Side-chain edits in a minibinder against the sulfur relay protein DsrC

This site on DsrC, a protein of sulfur-oxidizing symbionts, mixes greasy side chains with acidic ones. A binder must cover the former without burying the latter unpartnered. All structures and effects described here come from computation, not experiment.

Target sequence: MGITQLKQATAFIAVEVDEEGFLEDFNNWSESFADAIALDHGLTLDYEKLQLVGRMREAYVRNGSIISLRKMCRENEIDKKRIQHLFGSCLLLWRLSGLPYPGEEARSYLS

Starting binder, 63 residues: PSLESLGLAGEEGRKFLRFVKPIIRRIRRRNGLEETRRRIERMENPDMREYFRVALEEVLAEQ

Folding the sequences together gives this model.
């Protein structure tokens, strides 16, 4: 399952972030990274949120851009309001997913 | 439990602490110690909860 695979990836990966708190190396993502970001924002990561983080990361692998969010939403039949309810913003989902700095315009759009 | 008993002995534990401790210090500075503990205690993954408990203990020991 996606959650089990994400959990197994958490144990041993050093995590570096840029000046804005975005993960520098996509492949260094871990559950401990996501939990640290969630803690910083006062968010509890439950199974549903971790599933969506996994799906967001899978979509990014296929698409490599801000379009990944729209495709993930379509594929999972959710909208921006649901993401805002669960995560507070699309930007926080992006940060939790360990995706790289999306550019100034995209960052504003995700907020 | 210690980071060693949780599988984060040695360099791995140091890397984890180096990443997490600044975040814990920021939360404590902005929200206070009680809120920092509450956030850690409500984490759903018990292994992560223990990792972050150890990280908080390390931050507190710096004083």
């Amino acid at each position: 399952m996606g959650i089990t695979q994400l959990k197994q990836a958490t144990a041993f990966i050093a995590v570096e972030v840029d000046e804005e708190g975005f993960l520098e190396d996509f492949n260094n993502w871990s559950e401990s990274f996501a939990d640290a970001i969630a803690l910083d924002h006062g968010l509890t990561l439950d199974y549903e949120k971790l599933q969506l983080v996994g799906r967001m990361r899978e979509a990014y692998v296929r698409n490599g851009s801000i379009i990944s969010l729209r495709k993930m939403c379509r594929e999972n039949e959710i909208d921006k309001k649901r993401i805002q309810h669960l995560f507070g913003s699309c930007l926080l989902l992006w940060r939790l997913s360990g995706l790289p700095y999306p550019g100034e315009e995209a960052r504003s759009y995700l907020s | 439990p210690s980071l060693e008993s949780l599988g984060l002995a040695g360099e791995e534990g140091r890397k984890f602490l180096r990443f997490v401790k600044p975040i814990i210090r920021r939360i404590r500075r902005r929200n206070g110690l009680e809120e920092t503990r509450r956030r850690i205690e409500r984490m759903e993954n018990p292994d992560m909860r223990e990792y972050f408990r150890v990280a908080l203990e390390e931050v507190l020991a710096e004083q």

Edits always refer to the binder, and DsrC residues are marked as the target's. The starting design is the first lead.

Mutant 1. With Glu12 to Gln, Arg39 to Ala and Phe52 to Met, the design is predicted to perform far worse than the current lead. No reliable pose emerges. Alanine cannot reproduce Arg39's hydrogen bonds to the backbone of target Leu39 and Asp40, and methionine replaces a ring resting on target Asp35, Ala36 and Leu39.

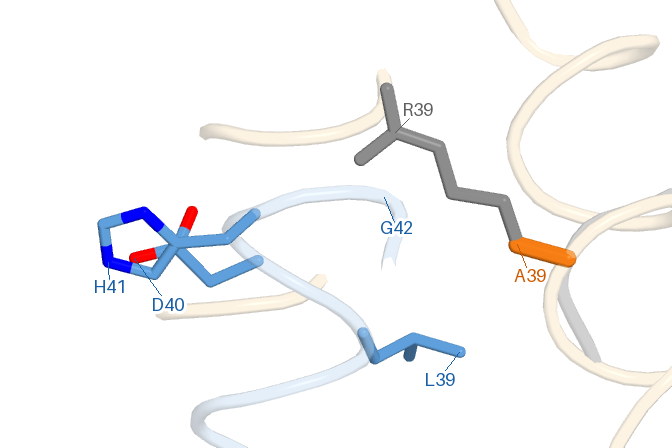
Arg39 to Ala, overlaid on the lead's pose near target Leu39 and Asp40, with the old side chain gray, the new orange and target residues blue. Throughout, dashed lines are the polar contacts of just the one model drawn; the description keeps to bonds found in a majority of the models.

Mutant 2. The computed call for Ile27 to Trp and Glu44 to Val is a large loss, with no dependable pose. Valine removes a charge lying close to target Asp46, but tryptophan may be too bulky for Ile27's place against target Leu39 and Asp40.

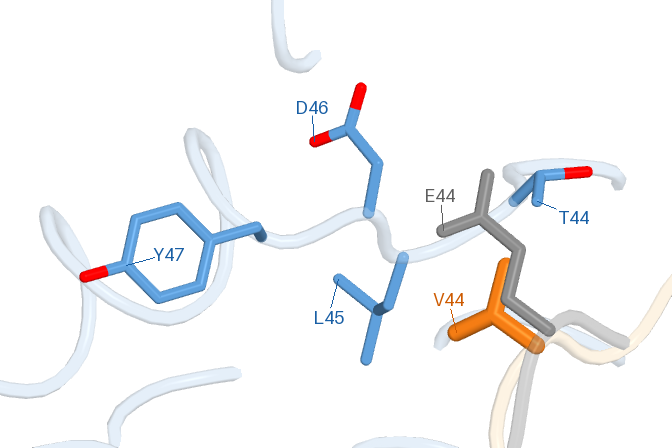
Glu44 to Val, overlaid on the lead's pose near target Thr44 and Asp46.

Mutant 3. Carrying Arg26 to Glu, Ile27 to Met and Arg42 to His, this mutant is predicted to bind far less tightly. Its placement is uncertain. Glutamate probably turns Arg26's salt bridge with target Asp40 into repulsion, and histidine may not reach Arg42's partners, target Gly42 and Thr44.

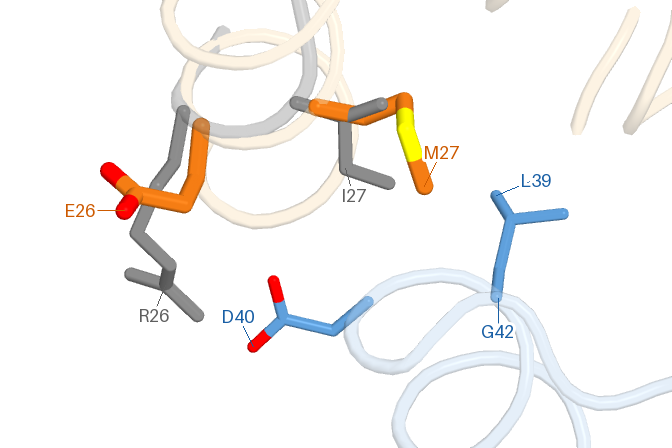
Ile27 to Met and Arg26 to Glu, overlaid on the lead's pose near target Leu39 and Asp40.

Mutant 4. If Thr36 to Val, Glu44 to Gln and Glu62 to Gln are introduced, binding is expected to weaken greatly, and the pose becomes unreliable. The contacts do not explain this: only Glu44 touches the target consistently, and neutralizing it beside target Asp46 looks harmless.

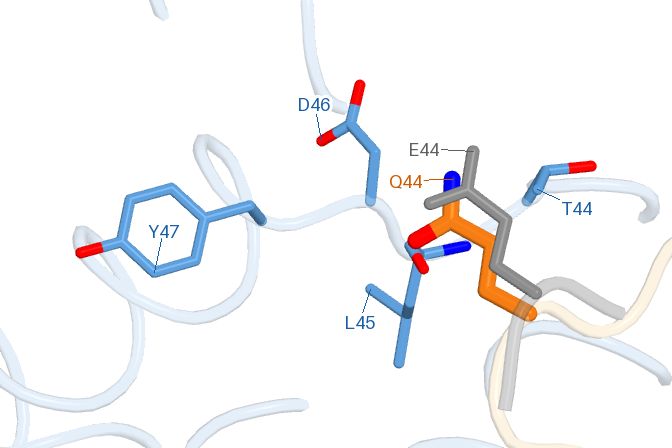
Glu44 to Gln, overlaid on the lead's pose near target Thr44 and Asp46.

Mutant 5. Arg26 to Ala, Arg39 to Phe and Arg42 to Gln together perform far worse in the prediction, yielding no trustworthy pose. They remove three arginines that bond to the target between Leu39 and Thr44, plausibly stripping that patch of its polar anchors.

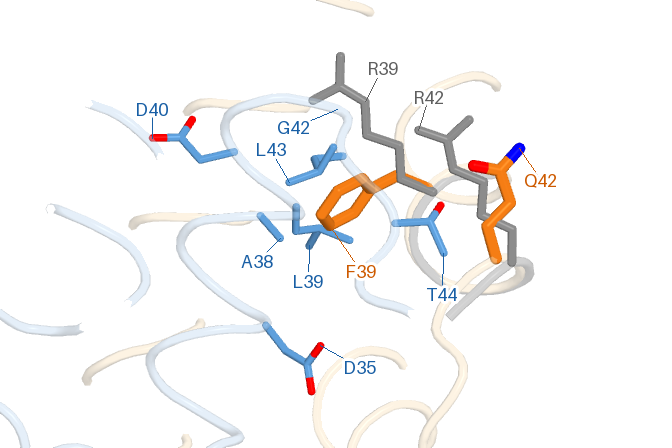
Arg39 to Phe and Arg42 to Gln, overlaid on the lead's pose near target Leu39, Gly42 and Thr44.

Mutant 6. The predicted call for Ala9 to Ser, Met48 to Val and Glu50 to Ala is a gain, and all three are carried forward. Only position 48, in the third helix, makes steady contact, exchanging target Ser32 for Asp35 while keeping Glu31. Binder Phe19 also reaches target Val17, though Arg39 loses a backbone bond. No single edit can be credited.

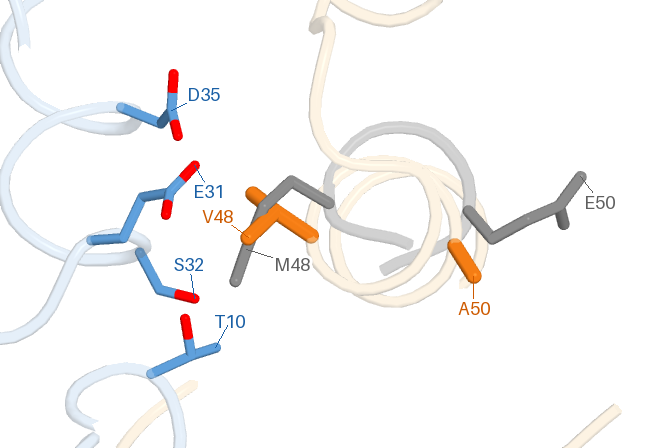
Met48 to Val and Glu50 to Ala, with target Glu31, Ser32 and Asp35.

Mutant 7. With Phe19 to Lys, Glu44 to Leu and Asn45 to Phe, the mutant is predicted to bind more tightly and becomes the current lead. The pose shifts. Lys19, in the first helix, gives up the ring's mainly hydrophobic contacts for hydrogen bonds to the backbone of target Ile13 and Val15 and a salt bridge with target Glu16. In the binder's loop, Leu44 and Phe45 both meet target Tyr47 and Leu50, and both bond through their backbones to target Asp35. The gain may reflect new polar pairing, added nonpolar burial, or both.

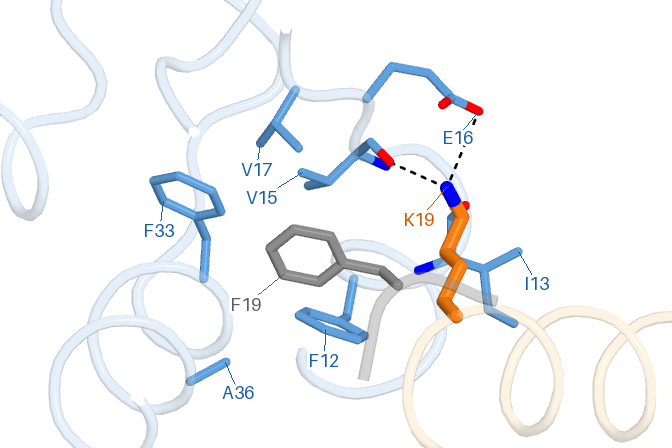
Phe19 to Lys, with target Ile13, Val15, Glu16 and Phe33.

Mutant 8. If Phe16 to Leu and Arg28 to Leu are introduced, binding is expected to improve, and both are retained. Leu16 keeps target Phe12 and Ile13 and adds Ala9, while position 28 stays off the interface. Binder Asp47 gains hydrogen bonds to the backbone of target Lys7 and Ala9, perhaps because the smaller leucine lets that segment settle closer.

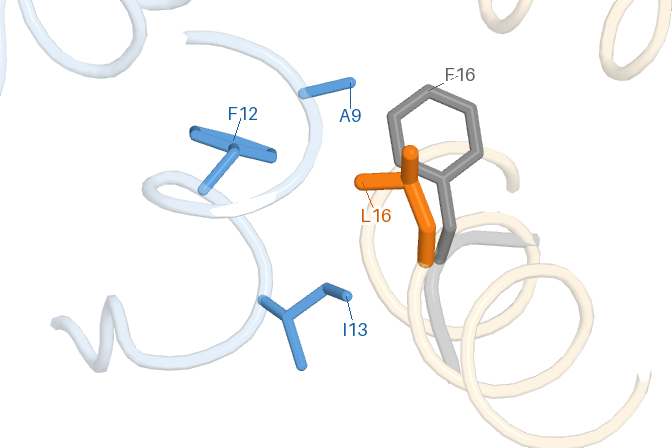
Phe16 to Leu, with target Ala9, Phe12 and Ile13.

Mutant 9. The mutant with Met43 to Gln, Tyr51 to Asn and Phe52 to Ile is modelled as far worse than the current lead, without a credible pose. Met43 and Phe52 cover target Leu39, and Tyr51 covers target Ala9. Smaller or more polar replacements probably leave these surfaces poorly buried.

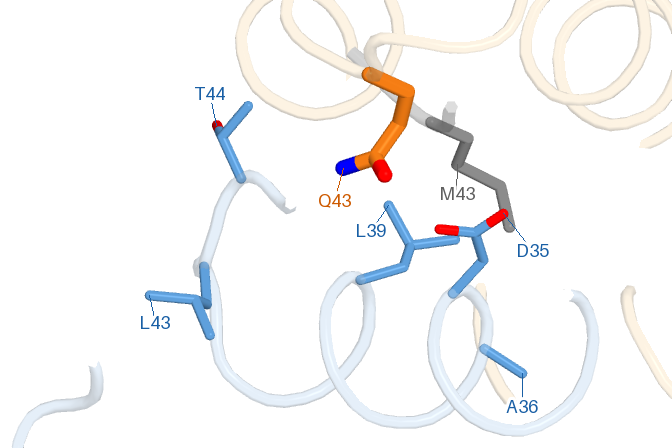
Met43 to Gln, with target Asp35 and Leu39.

Mutant 10. For Lys15 to Arg, Leu44 to Tyr and Phe45 to Val, the computed call is a loss. Arg15 still touches target Ile13, and the loop keeps its bonds to target Asp35. However, both loop residues lose target Tyr47, and Val45 also loses target Gln8 and Leu50, suggesting that side-chain fit matters here.

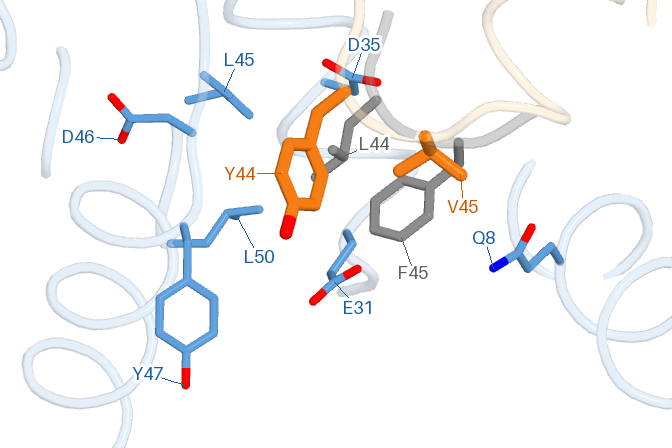
Leu44 to Tyr and Phe45 to Val, with target Asp35, Tyr47 and Leu50.

Mutant 11. Arg39 to Ser with Asp47 to Gln gives weaker predicted binding. Serine only grazes target Leu39, and glutamine retains just target Gln5, losing Asp47's hydrogen bonds to the target backbone from Lys7 to Ala9. A new bond from binder Arg30 to target Asp40 apparently cannot compensate.

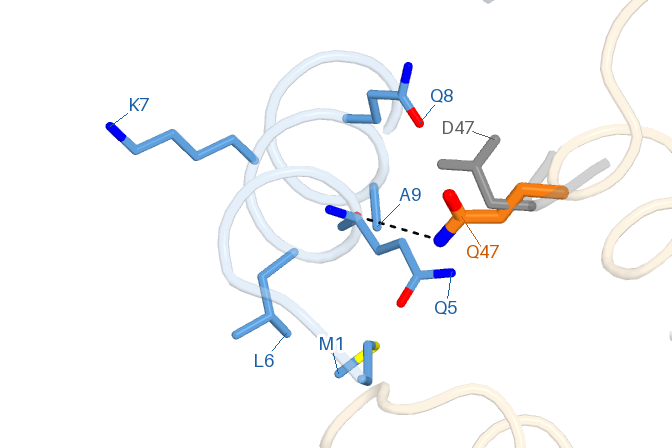
Asp47 to Gln, with target Gln5 through Ala9.

Mutant 12. If Arg39 to Tyr and Ala50 to Leu are introduced, binding is expected to fall sharply, with no well-defined pose. Position 50 has no steady target contact, so suspicion falls on tyrosine, which is unlikely to match arginine's bonding to the backbone of target Leu39 and Asp40.

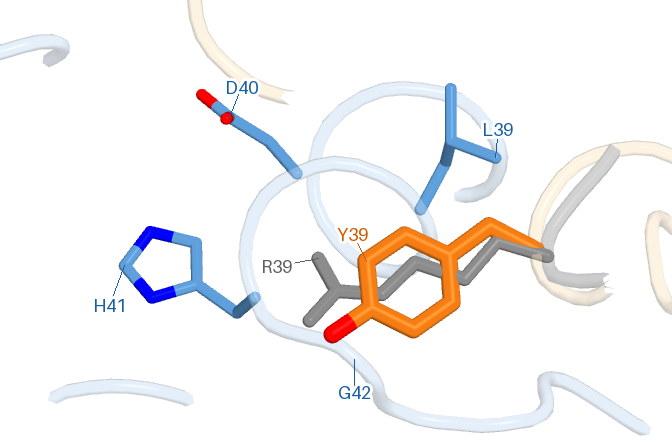
Arg39 to Tyr, overlaid on the lead's pose near target Leu39 and Asp40.

Mutant 13. With Glu12 to Gln, Lys19 to Ile and Ile27 to Leu, predicted performance is far worse. Gln12 keeps target Ile13, but Leu27 loses target Asp40. Ile19 forfeits the backbone bonds and the salt bridge to target Glu16, probably the greater cost.

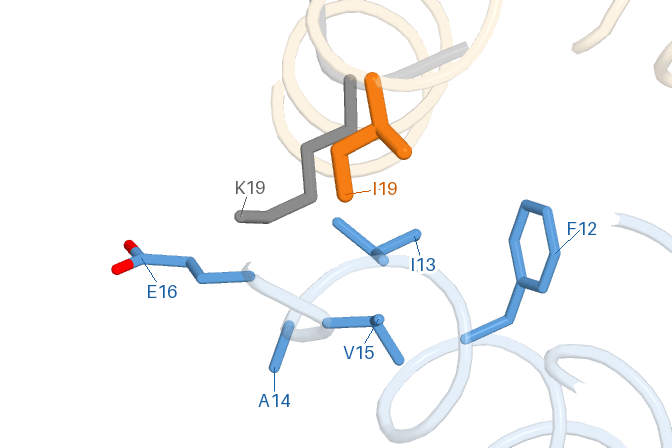
Lys19 to Ile, with target Ile13, Val15 and Glu16.

Mutant 14. The computed call for Glu12 to Arg, Leu16 to Ile and Val48 to Glu is a large loss. The pose moves, and although Arg12 bonds to the backbone of target Gln8, binder positions 12, 15, 16 and 19 all lose target Ile13. Glu48 leaves target Gln8 for Ser32, where nearby target acids may disfavor it.

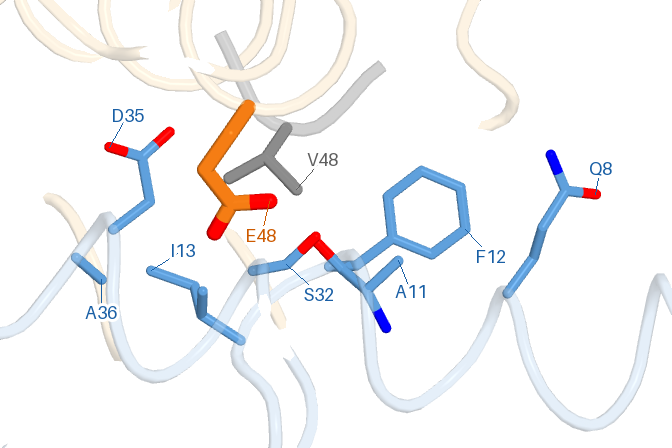
Val48 to Glu, with target Gln8, Ser32 and Asp35.

Mutant 15. Leu16 to Phe with Arg39 to His is predicted to bind less tightly. The restored phenylalanine touches the same target residues as leucine. Histidine still lies against target Leu39 and Gly42 but lacks arginine's backbone bonds, the likelier explanation.

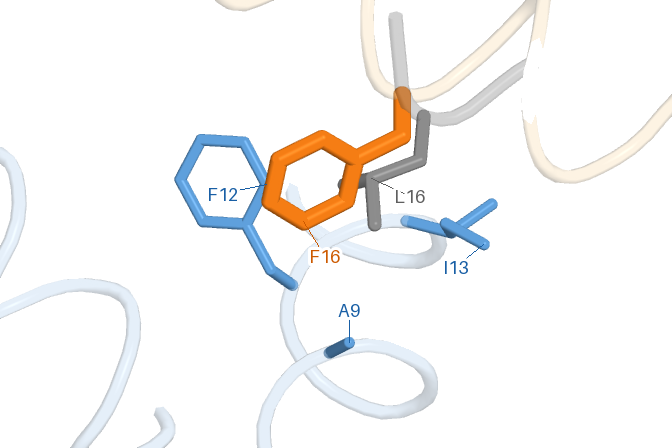
Leu16 to Phe, with target Ala9, Phe12 and Ile13.

Mutant 16. If Arg39 to Met and Asp47 to Asn are introduced, much weaker binding is expected. Methionine keeps only target Leu39, and asparagine merely brushes target Ala9 and Ser32. Both sets of backbone bonds vanish, suggesting that similar size cannot replace these charged groups.

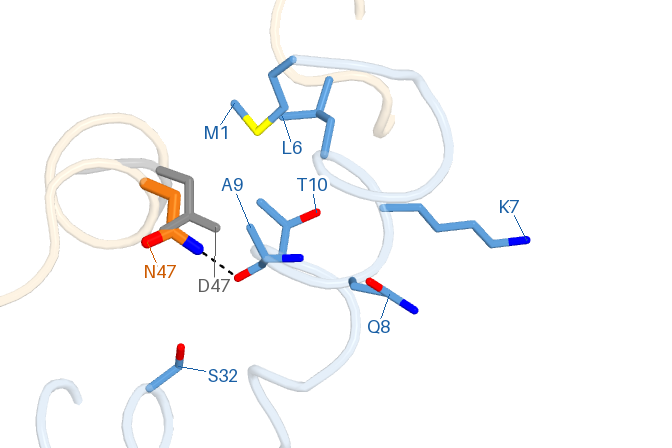
Asp47 to Asn, with target Lys7, Gln8, Ala9 and Ser32.

Mutant 17. Glu12 to Asp with Asp47 to Glu performs worse in the prediction, despite conserving both charges. Asp12 scarcely reaches target Ile13, and Glu47 touches only target Gln5. The longer side chain apparently misplaces the carboxylate relative to the target backbone.

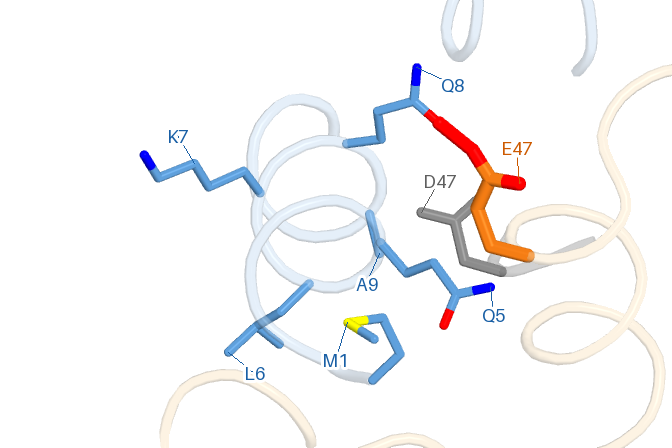
Asp47 to Glu, with target Gln5 through Ala9.

Mutant 18. For Lys19 to Asn, Asp47 to Leu and Val48 to Leu, the predicted call is a loss. Asn19 keeps the bond to target Ile13 but not the salt bridge. Leu47 meets target Met1, Leu6 and Ala9, and Leu48 moves from target Gln8 to Ser32 and Asp35. This packing seems not to repay the lost polar bonds.

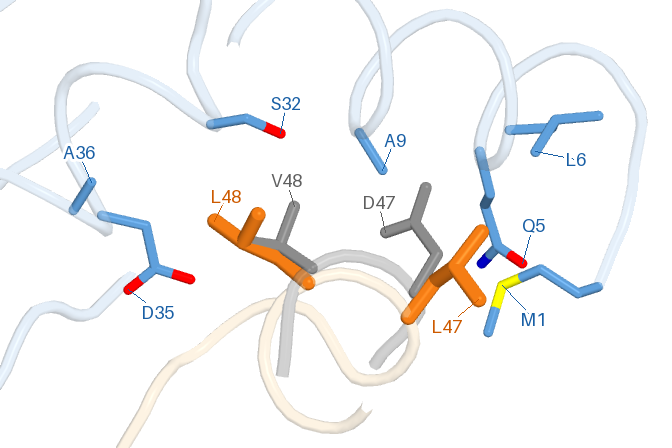
Asp47 to Leu and Val48 to Leu, with target Leu6, Ala9, Ser32 and Asp35.

The best design is mutant 8, which accumulates the edits of mutants 6, 7 and 8. It is predicted to bind far better than the start, through a confidently modelled interface.

Final sequence: PSLESLGLSGEEGRKLLRKVKPIIRRILRRNGLEETRRRIERMLFPDVRAYFRVALEEVLAEQ

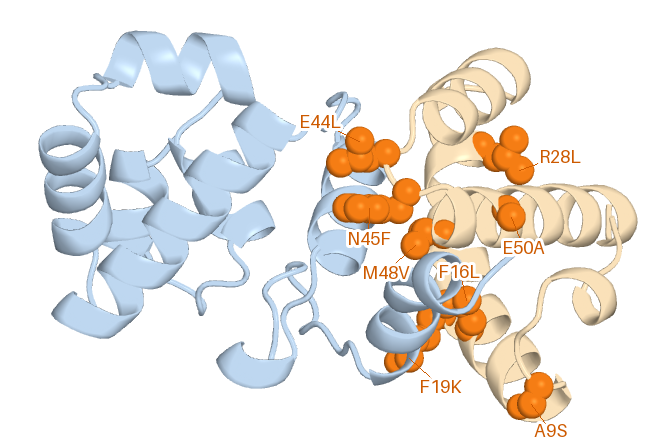
The final complex, with the target pale blue, the binder pale orange and side chains differing from the start as orange spheres.

The predictions favor charged side chains that reach the target's backbone: Lys19 at target Ile13 and Val15, also pairing with Glu16; Arg39 at target Leu39 and Asp40; and the short Asp47 at target Lys7 to Ala9. Binder Arg26 adds a salt bridge to target Asp40. Around these anchors they favor nonpolar cover, with Leu16 on target Phe12 and Ile13, Leu44 and Phe45 on target Tyr47 and Leu50, and Ile27, Met43 and Phe52 on target Leu39.

They disfavor neutralizing the anchors, lengthening Asp47, shrinking Phe45 and placing acids at binder positions 26 or 48. Because every mutant combines several edits, these preferences remain inferences.